A binder for this site on the cupin domain-containing protein from Bacillales has to cover hydrophobic side chains on a set of strands while accommodating the charged and polar groups around them. The structures and binding effects described here all come from computation, and none is measured.

Target sequence: MTTDGNQIDYSSPSLNLSFDLRSSPYFIKDKQNFLLYQTAKQLPAMQGLSLVDVFLSRGHSVEPHWHPNANELLYMIQGEIVESVLNPFTLQVLSYRVGPLQSVYIPMGWWHWTIAVTDHTRLVVSFDNGQFETTYGSDILRKTPPEVIQIVYGIKAAQWAEVIKPIDQTVVIGPPRGTMTNRNQRSP

Starting minibinder, 88 residues: MTVEDYLKMTRKEAIRQLMDEYIFSDEDDGLSEKEFDRAMAAYLALKILLAIKEYKENGEKMTKQEKKELKEDYKDNVKQLKSTLKRL

Backbone model:
Amino acid sequence: MTTDGNQIDYSSPSLNLSFDLRSSPYFIKDKQNFLLYQTAKQLPAMQGLSLVDVFLSRGHSVEPHWHPNANELLYMIQGEIVESVLNPFTLQVLSYRVGPLQSVYIPMGWWHWTIAVTDHTRLVVSFDNGQFETTYGSDILRKTPPEVIQIVYGIKAAQWAEVIKPIDQTVVIGPPRGTMTNRNQRSP
Amino acid sequence: MTVEDYLKMTRKEAIRQLMDEYIFSDEDDGLSEKEFDRAMAAYLALKILLAIKEYKENGEKMTKQEKKELKEDYKDNVKQLKSTLKRL
Repeated sequence: MTTDGNQIDYSSPSLNLSFDLRSSPYFIKDKQNFLLYQTAKQLPAMQGLSLVDVFLSRGHSVEPHWHPNANELLYMIQGEIVESVLNPFTLQVLSYRVGPLQSVYIPMGWWHWTIAVTDHTRLVVSFDNGQFETTYGSDILRKTPPEVIQIVYGIKAAQWAEVIKPIDQTVVIGPPRGTMTNRNQRSP
Repeated sequence: MTVEDYLKMTRKEAIRQLMDEYIFSDEDDGLSEKEFDRAMAAYLALKILLAIKEYKENGEKMTKQEKKELKEDYKDNVKQLKSTLKRL
């Protein structure tokens, strides 16, 4: 039995339910800091879920961001992170230091960021949407006109433009290349 | 593996092999940023070639969505390659 439209034929003998995320790099900063992903684009049968595998070294971070169309469940595999989530109802930043077997839930649309405390940090995140979206803080900063910042916050547009000038592309995993050595990290 | 070896694989298999060679290599030699950027430039160039090959060989059989995704991947890799080359 086939279905009309763009629906998956779950009765097909050629149905595929498996994928190797090594075929799908999402972002690569370097050998120790990268993301792999699986969405419905990689595995069409998986219409309601996505998976991201996150590899970080000490002092690296997934920049502040949110997902406008997905809830996120973060699960630690190796090492430790501090996951921080801005609660939009209280304006409190909730921060959790987590290691293996621990999880953090990030509700849809909540601003959050990840800082790796250890080298060889690995975590997996799942989304309840087969095609999750992400809005990155670096894009908000560099795409918001400085004139709007001046109108709304009273910060001079030229000063703001100069402060954010180093952020000239989507960051994803910070810090940007060339801003610190591999050994030059500050502990909290 | 050679460029020709990668171009004989499916795009998915080639990307996996490139990840194994450039990212998941067990040899942690403490590459400098410049050495990594050279490896990354080669990696991105191969991904661009694979996207071109995929479109050339299979474009007529692709859905509109598949073509859109391949074009977006191509554009992203070209952008990343340009950025990587500026650092070299």

In the starting model, binder helix 2 lies against target R22, S23, P25, I28 and F34. Helix 3 shares target I28 and reaches target K31 and R177, while helix 4 touches target K41. Residues belong to the binder unless marked as the target's. Each variant is made from and compared with the baseline, the best design so far.

The variant bearing E27->W, Y43->L and E69->Q is predicted to engage the target less tightly than the starting baseline does. Y43 originally rests on target I28 and E69 on target K41, while E27 grazes target K31. The variant cannot be placed reliably, so its contacts offer no explanation.

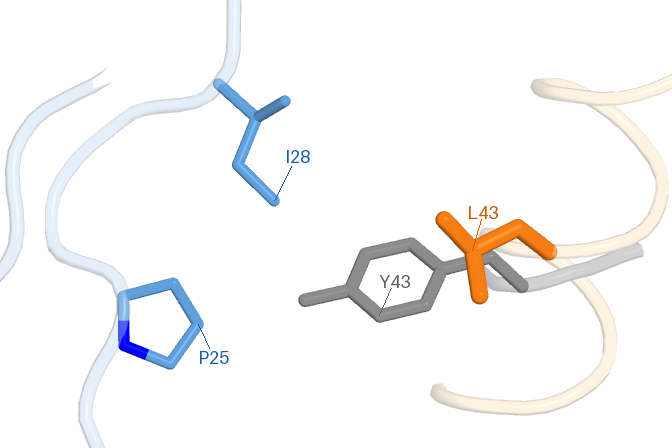
Y43->L near target P25 and I28, with the old side chain gray, the new one orange and target residues blue. Throughout, dashed lines are the polar contacts of just the one model drawn; a bond that most other predictions lack is treated as absent in the text.

Combining I15->K, Y22->V and E33->D probably impairs binding, according to the model. I15 fits against target S23 and P25, whereas lysine only skims the serine. Position 22 stays marginal, and D33 gains salt bridges to target R177 and R183. Lost nonpolar packing may outweigh those new pairs.

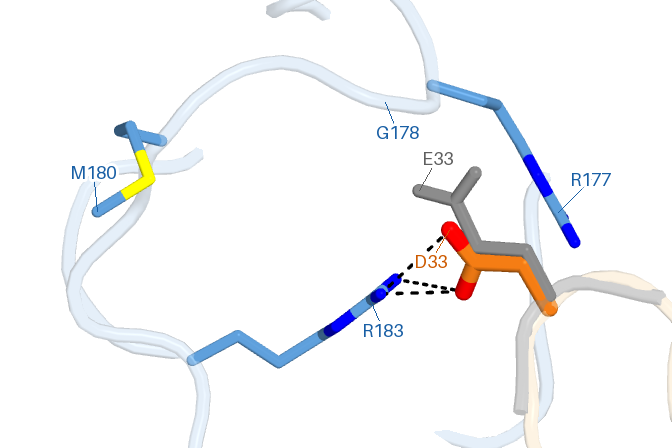
E33->D with target R177, G178, M180 and R183.

K12->L, I23->R and D28->F are flagged for a large predicted loss of affinity. K12 normally meets target F19 and S23, I23 lies against target I28, K31 and F34, and D28 has no stable partner. No dependable pose emerges, though arginine plausibly suits neither that hydrophobic patch nor its lysine.

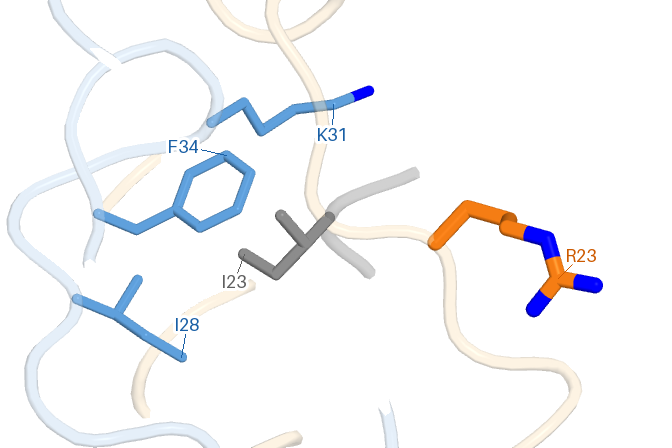
I23->R with target I28, K31 and F34, the variant laid onto the earlier design's pose.

With L44->Y, the computed affinity rises. Leucine at this helix 3 position makes no lasting contact, while the longer tyrosine just reaches target I28. So light a touch hardly explains the gain, but the edit stands alone and is carried forward.

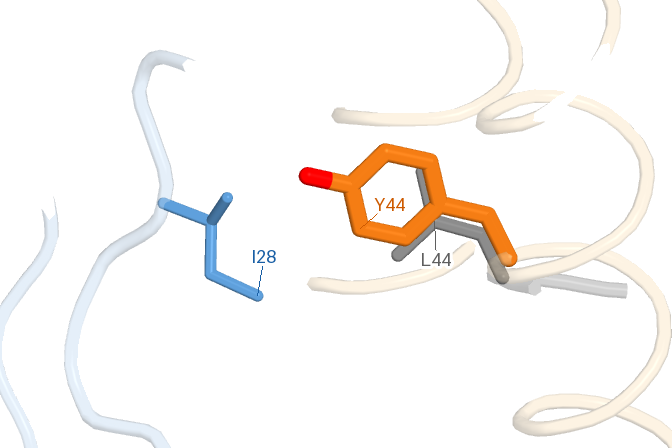
L44->Y beside target I28.

The binder bearing R16->I, D29->L and R87->K is expected to hold the target far less tightly than the baseline. I16 still touches target D20, R22 and S23 but offers the aspartate no countercharge. L29 loses a salt bridge to target K31, and K87 remains a positive charge near target R177. Packing by I15 and M19 also recedes, suggesting a loosened helix 2.

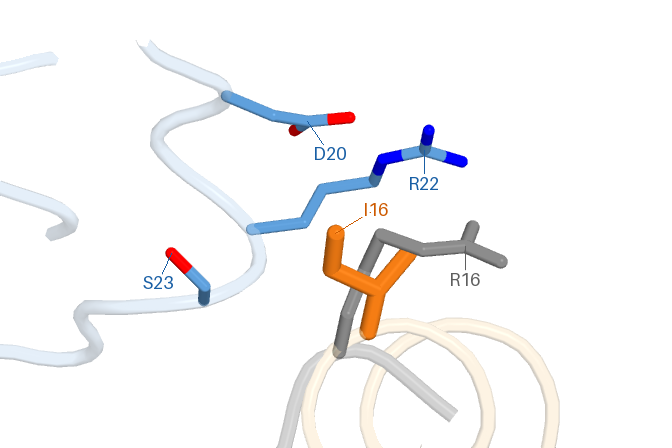
R16->I among target D20, R22 and S23.

Together, K12->T, R16->D and S25->E probably impair modelled binding severely. In the baseline, K12 and R16 both contact target S23, and S25 brushes target K31. The variant has no trustworthy pose, so repulsion between D16 and target D20 is only a conjecture.

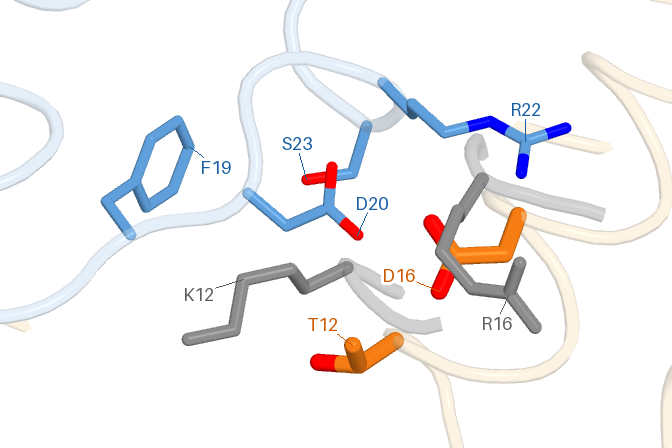
R16->D and K12->T with target F19, D20, R22 and S23.

The prediction for D20->E, M40->I and S83->H signals a possible affinity loss. E20 preserves the salt bridge to target R22, and H83 turns a faint contact with target Q169 into a hydrogen bond. However, the β-branched I40 loses methionine's contact with target I28, and the D29 salt bridge disappears; either could contribute.

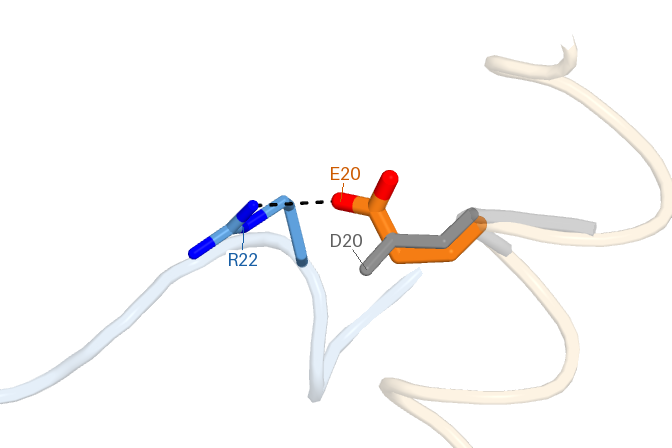
D20->E beside target R22.

With Y22->W, D29->N and Y43->I, predicted affinity falls. Position 22 still only grazes target K31, neutral N29 gives up the salt bridge to that lysine, and I43 no longer reaches target I28. A new pairing of E72 with target K41 apparently fails to compensate.

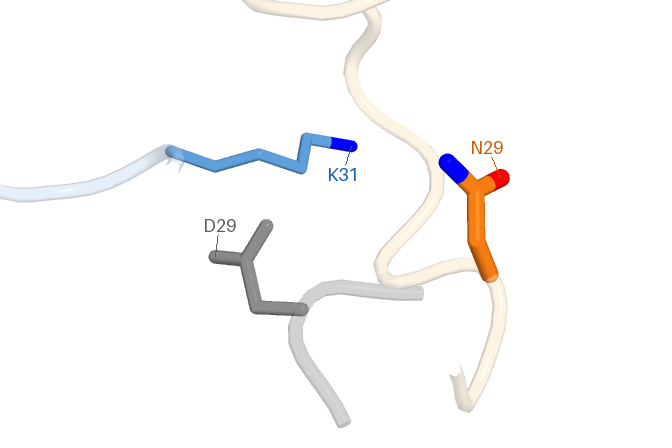
D29->N near target K31, the old binder laid onto the new pose.

The binder bearing D37->E engages the target less tightly than the baseline in the model. Both acids pair with target R177, but helix 2 loses contacts with target R22, S23 and F55. The extra methylene on helix 3 may shift how the whole binder sits.

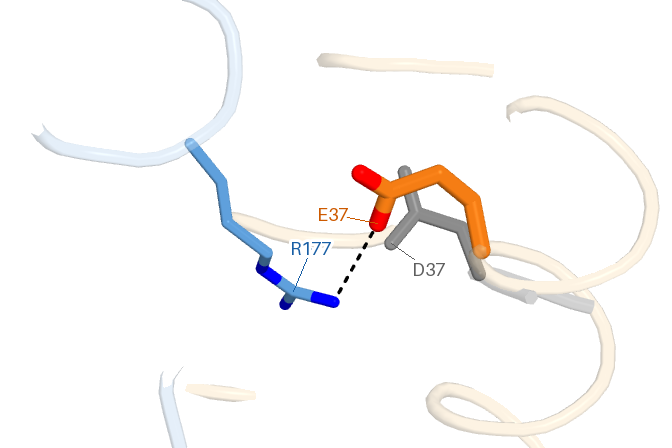
D37->E beside target R177.

D28->T is predicted to improve binding. The loop aspartate has no steady partner, whereas threonine lies against target K31 and hydrogen-bonds to it. Its hydroxyl and methyl groups plausibly suit a residue that is itself part polar and part aliphatic. T28 joins the baseline.

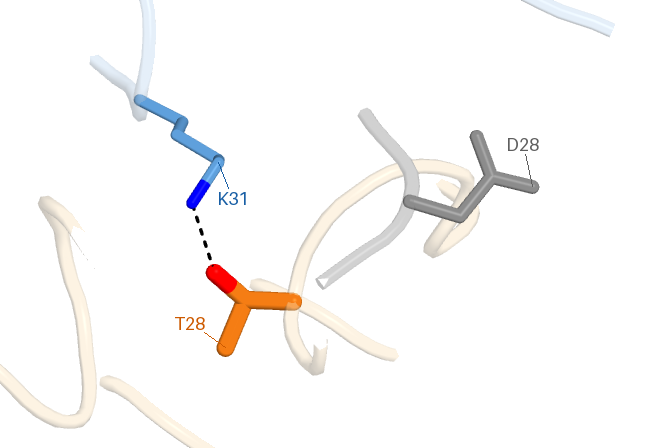
D28->T near target K31, the old binder laid onto the new pose.

K12->Q, K47->M and E69->N register as a possible gain in computed affinity. Q12 keeps touching target S23 without the backbone hydrogen bond, M47 drops a faint contact with target P25, and N69 stays against target K41. K86 gains a salt bridge to target D168 as binder D20 loses its own. No clear cause emerges, and all three edits are retained.

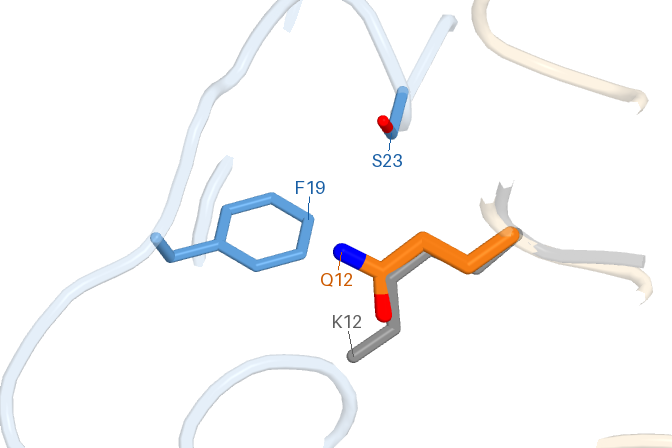
K12->Q with target F19 and S23.

With D26->E, M40->L and Y43->M, the expected affinity rises. L40 maintains packing against target I28, M43 touches it more lightly than tyrosine, and E26 leaves target K31. The benefit may be indirect, since Q12 regains contacts with target F19 and S23, and M19 reaches target R22. This variant becomes the baseline.

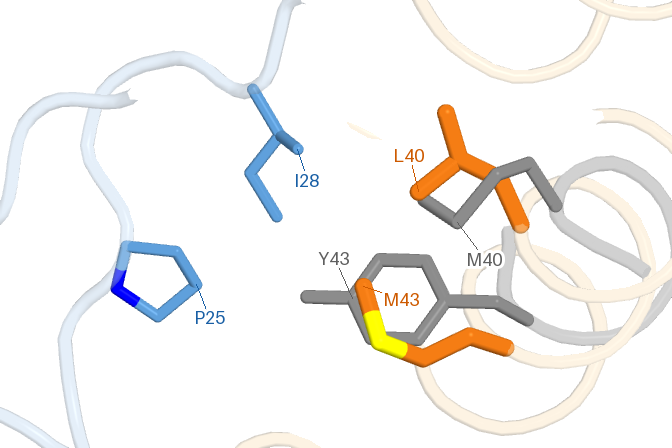
M40->L and Y43->M with target P25 and I28.

The variant bearing D29->E, E33->W and F36->Y is modelled as binding less tightly than the baseline. Both new aromatics keep their predecessors' partners and extend onto the target's C-terminal tail. Yet E29 loses the salt bridge to target K31, and F24 leaves target F55, so the added surface seems a poor exchange.

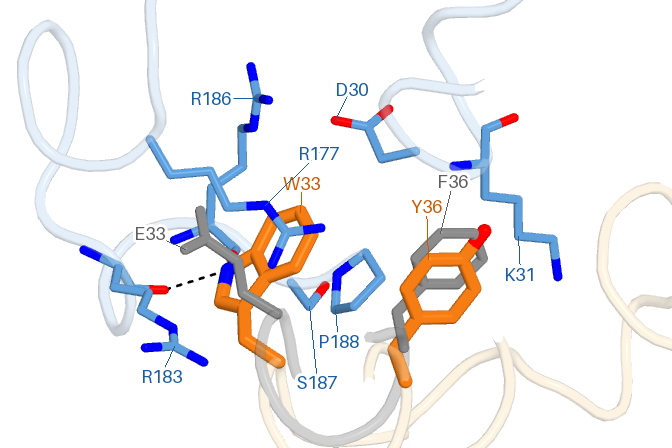
E33->W and F36->Y with target D30, K31, R177 and tail residues including R186 and P188.

F36->E, K64->N and D73->W probably weaken predicted binding. E36 trades the ring's packing against target D30 and K31 for a salt bridge to target R177. On helix 4, W73 forfeits the pairing with target K41 and N64 a slight contact with target D4. The costs cannot be separated.

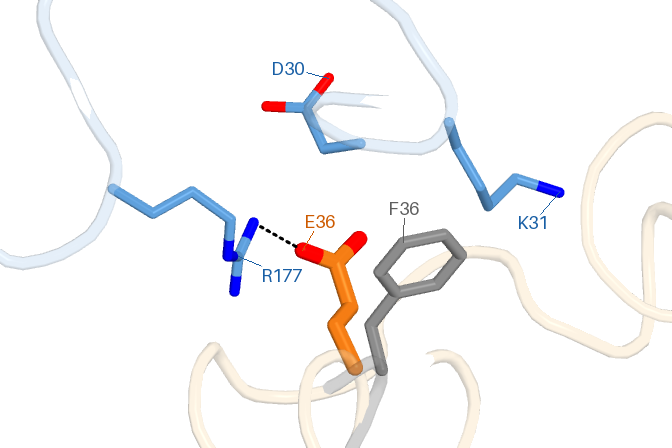
F36->E with target D30, K31 and R177.

For I15->L, D37->P and K86->A, the calculation flags a possible affinity loss. L15 keeps target S23 but misses target P25, and A86 drops a marginal contact with target D168. P37 removes the salt bridge to target R177 and, lacking a backbone NH, may also distort helix 3.

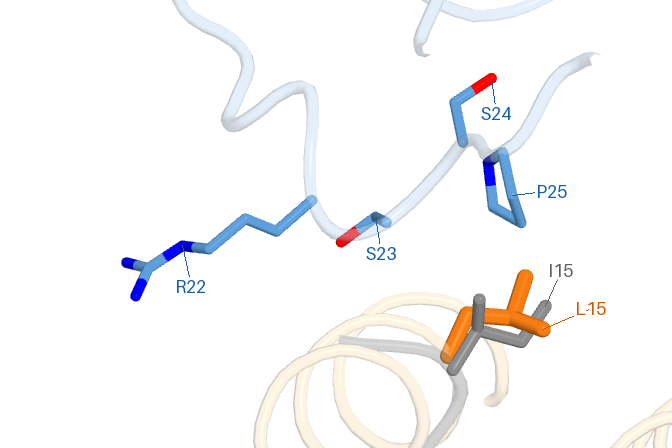
I15->L with target R22, S23, S24 and P25.

With Y44->F, Q65->F and E72->L, modelled affinity falls. Positions 44 and 72 remain peripheral, while position 65 moves from grazing target G5 to lying against target N6, A40 and P44. Meanwhile Q12, I15 and R16 each lose a contact, suggesting that helix 4 gains at the expense of helix 2.

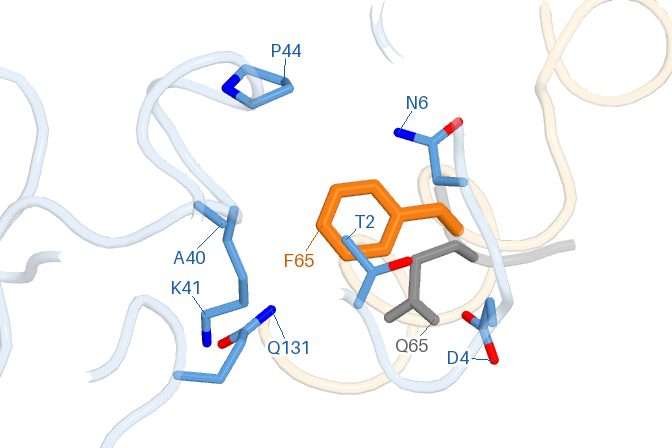
Q65->F among target residues including N6, A40, K41 and P44.

The binder bearing Q12->N, E33->Q and R87->E is predicted to engage the target about as tightly as the baseline. N12 preserves the backbone hydrogen bond to target S23. E87 removes a like charge beside target R177, but Q33 loses a backbone hydrogen bond to that arginine. These effects may cancel, and the baseline stands.

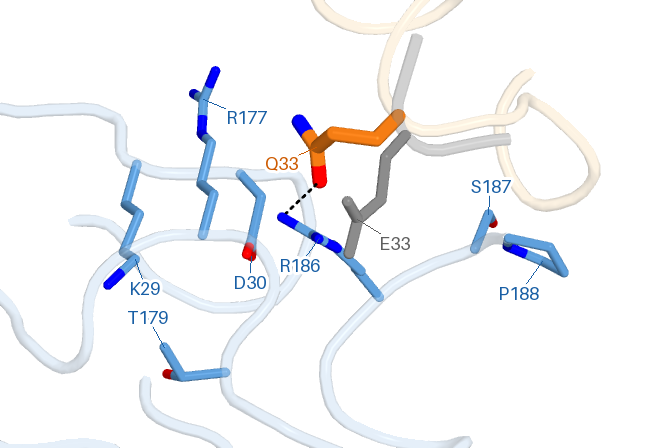
E33->Q among target residues including K29, D30 and R177.

L88->M probably makes little difference to computed binding. Neither terminal side chain contacts the target steadily. Packing of D20 against target R22 and of F24 against target F55 lapses without evident cost, which cautions against blaming those losses elsewhere. The edit is not kept.

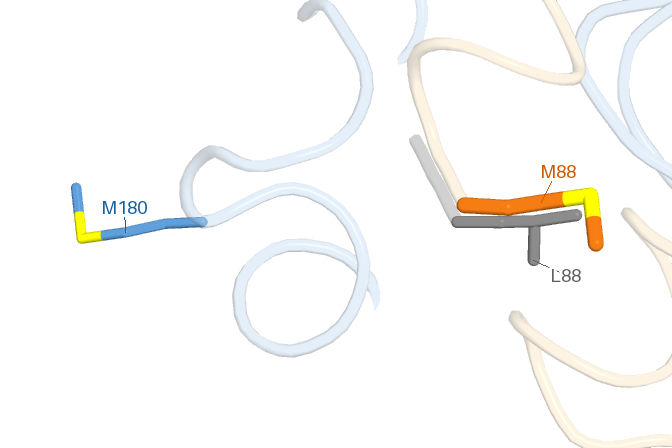
L88->M with target M180.

The best design carries K12->Q, D26->E, D28->T, M40->L, Y43->M, L44->Y, K47->M and E69->N. It is predicted to bind far better than the start, with a confidently modelled interface.

Final sequence: MTVEDYLKMTRQEAIRQLMDEYIFSEETDGLSEKEFDRALAAMYALMILLAIKEYKENGEKMTKQEKKNLKEDYKDNVKQLKSTLKRL

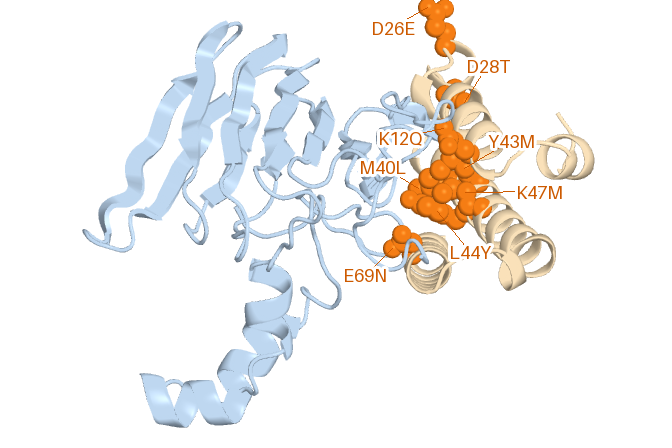
The final complex, with the target pale blue, the binder pale orange and side chains that differ from the start as orange spheres.

The predictions favor a nonpolar center in which I15, M19, I23, F24 and L40 cover target P25, I28 and F34, with F36 against target D30 and K31. Around it they favor Q12 and R16 at target S23, the small polar T28 at target K31, and short acids facing basic residues: D20, D29, D37 and D73 pair with target R22, K31, R177 and K41, respectively. Single edits support T28, Y44 and aspartate over glutamate at 37; the other preferences rest on contacts and combined edits. With that caveat, the predictions argue against placing charge at 15, 23 or 36, replacing R16 or D29, and adding peripheral aromatics at the cost of established contacts.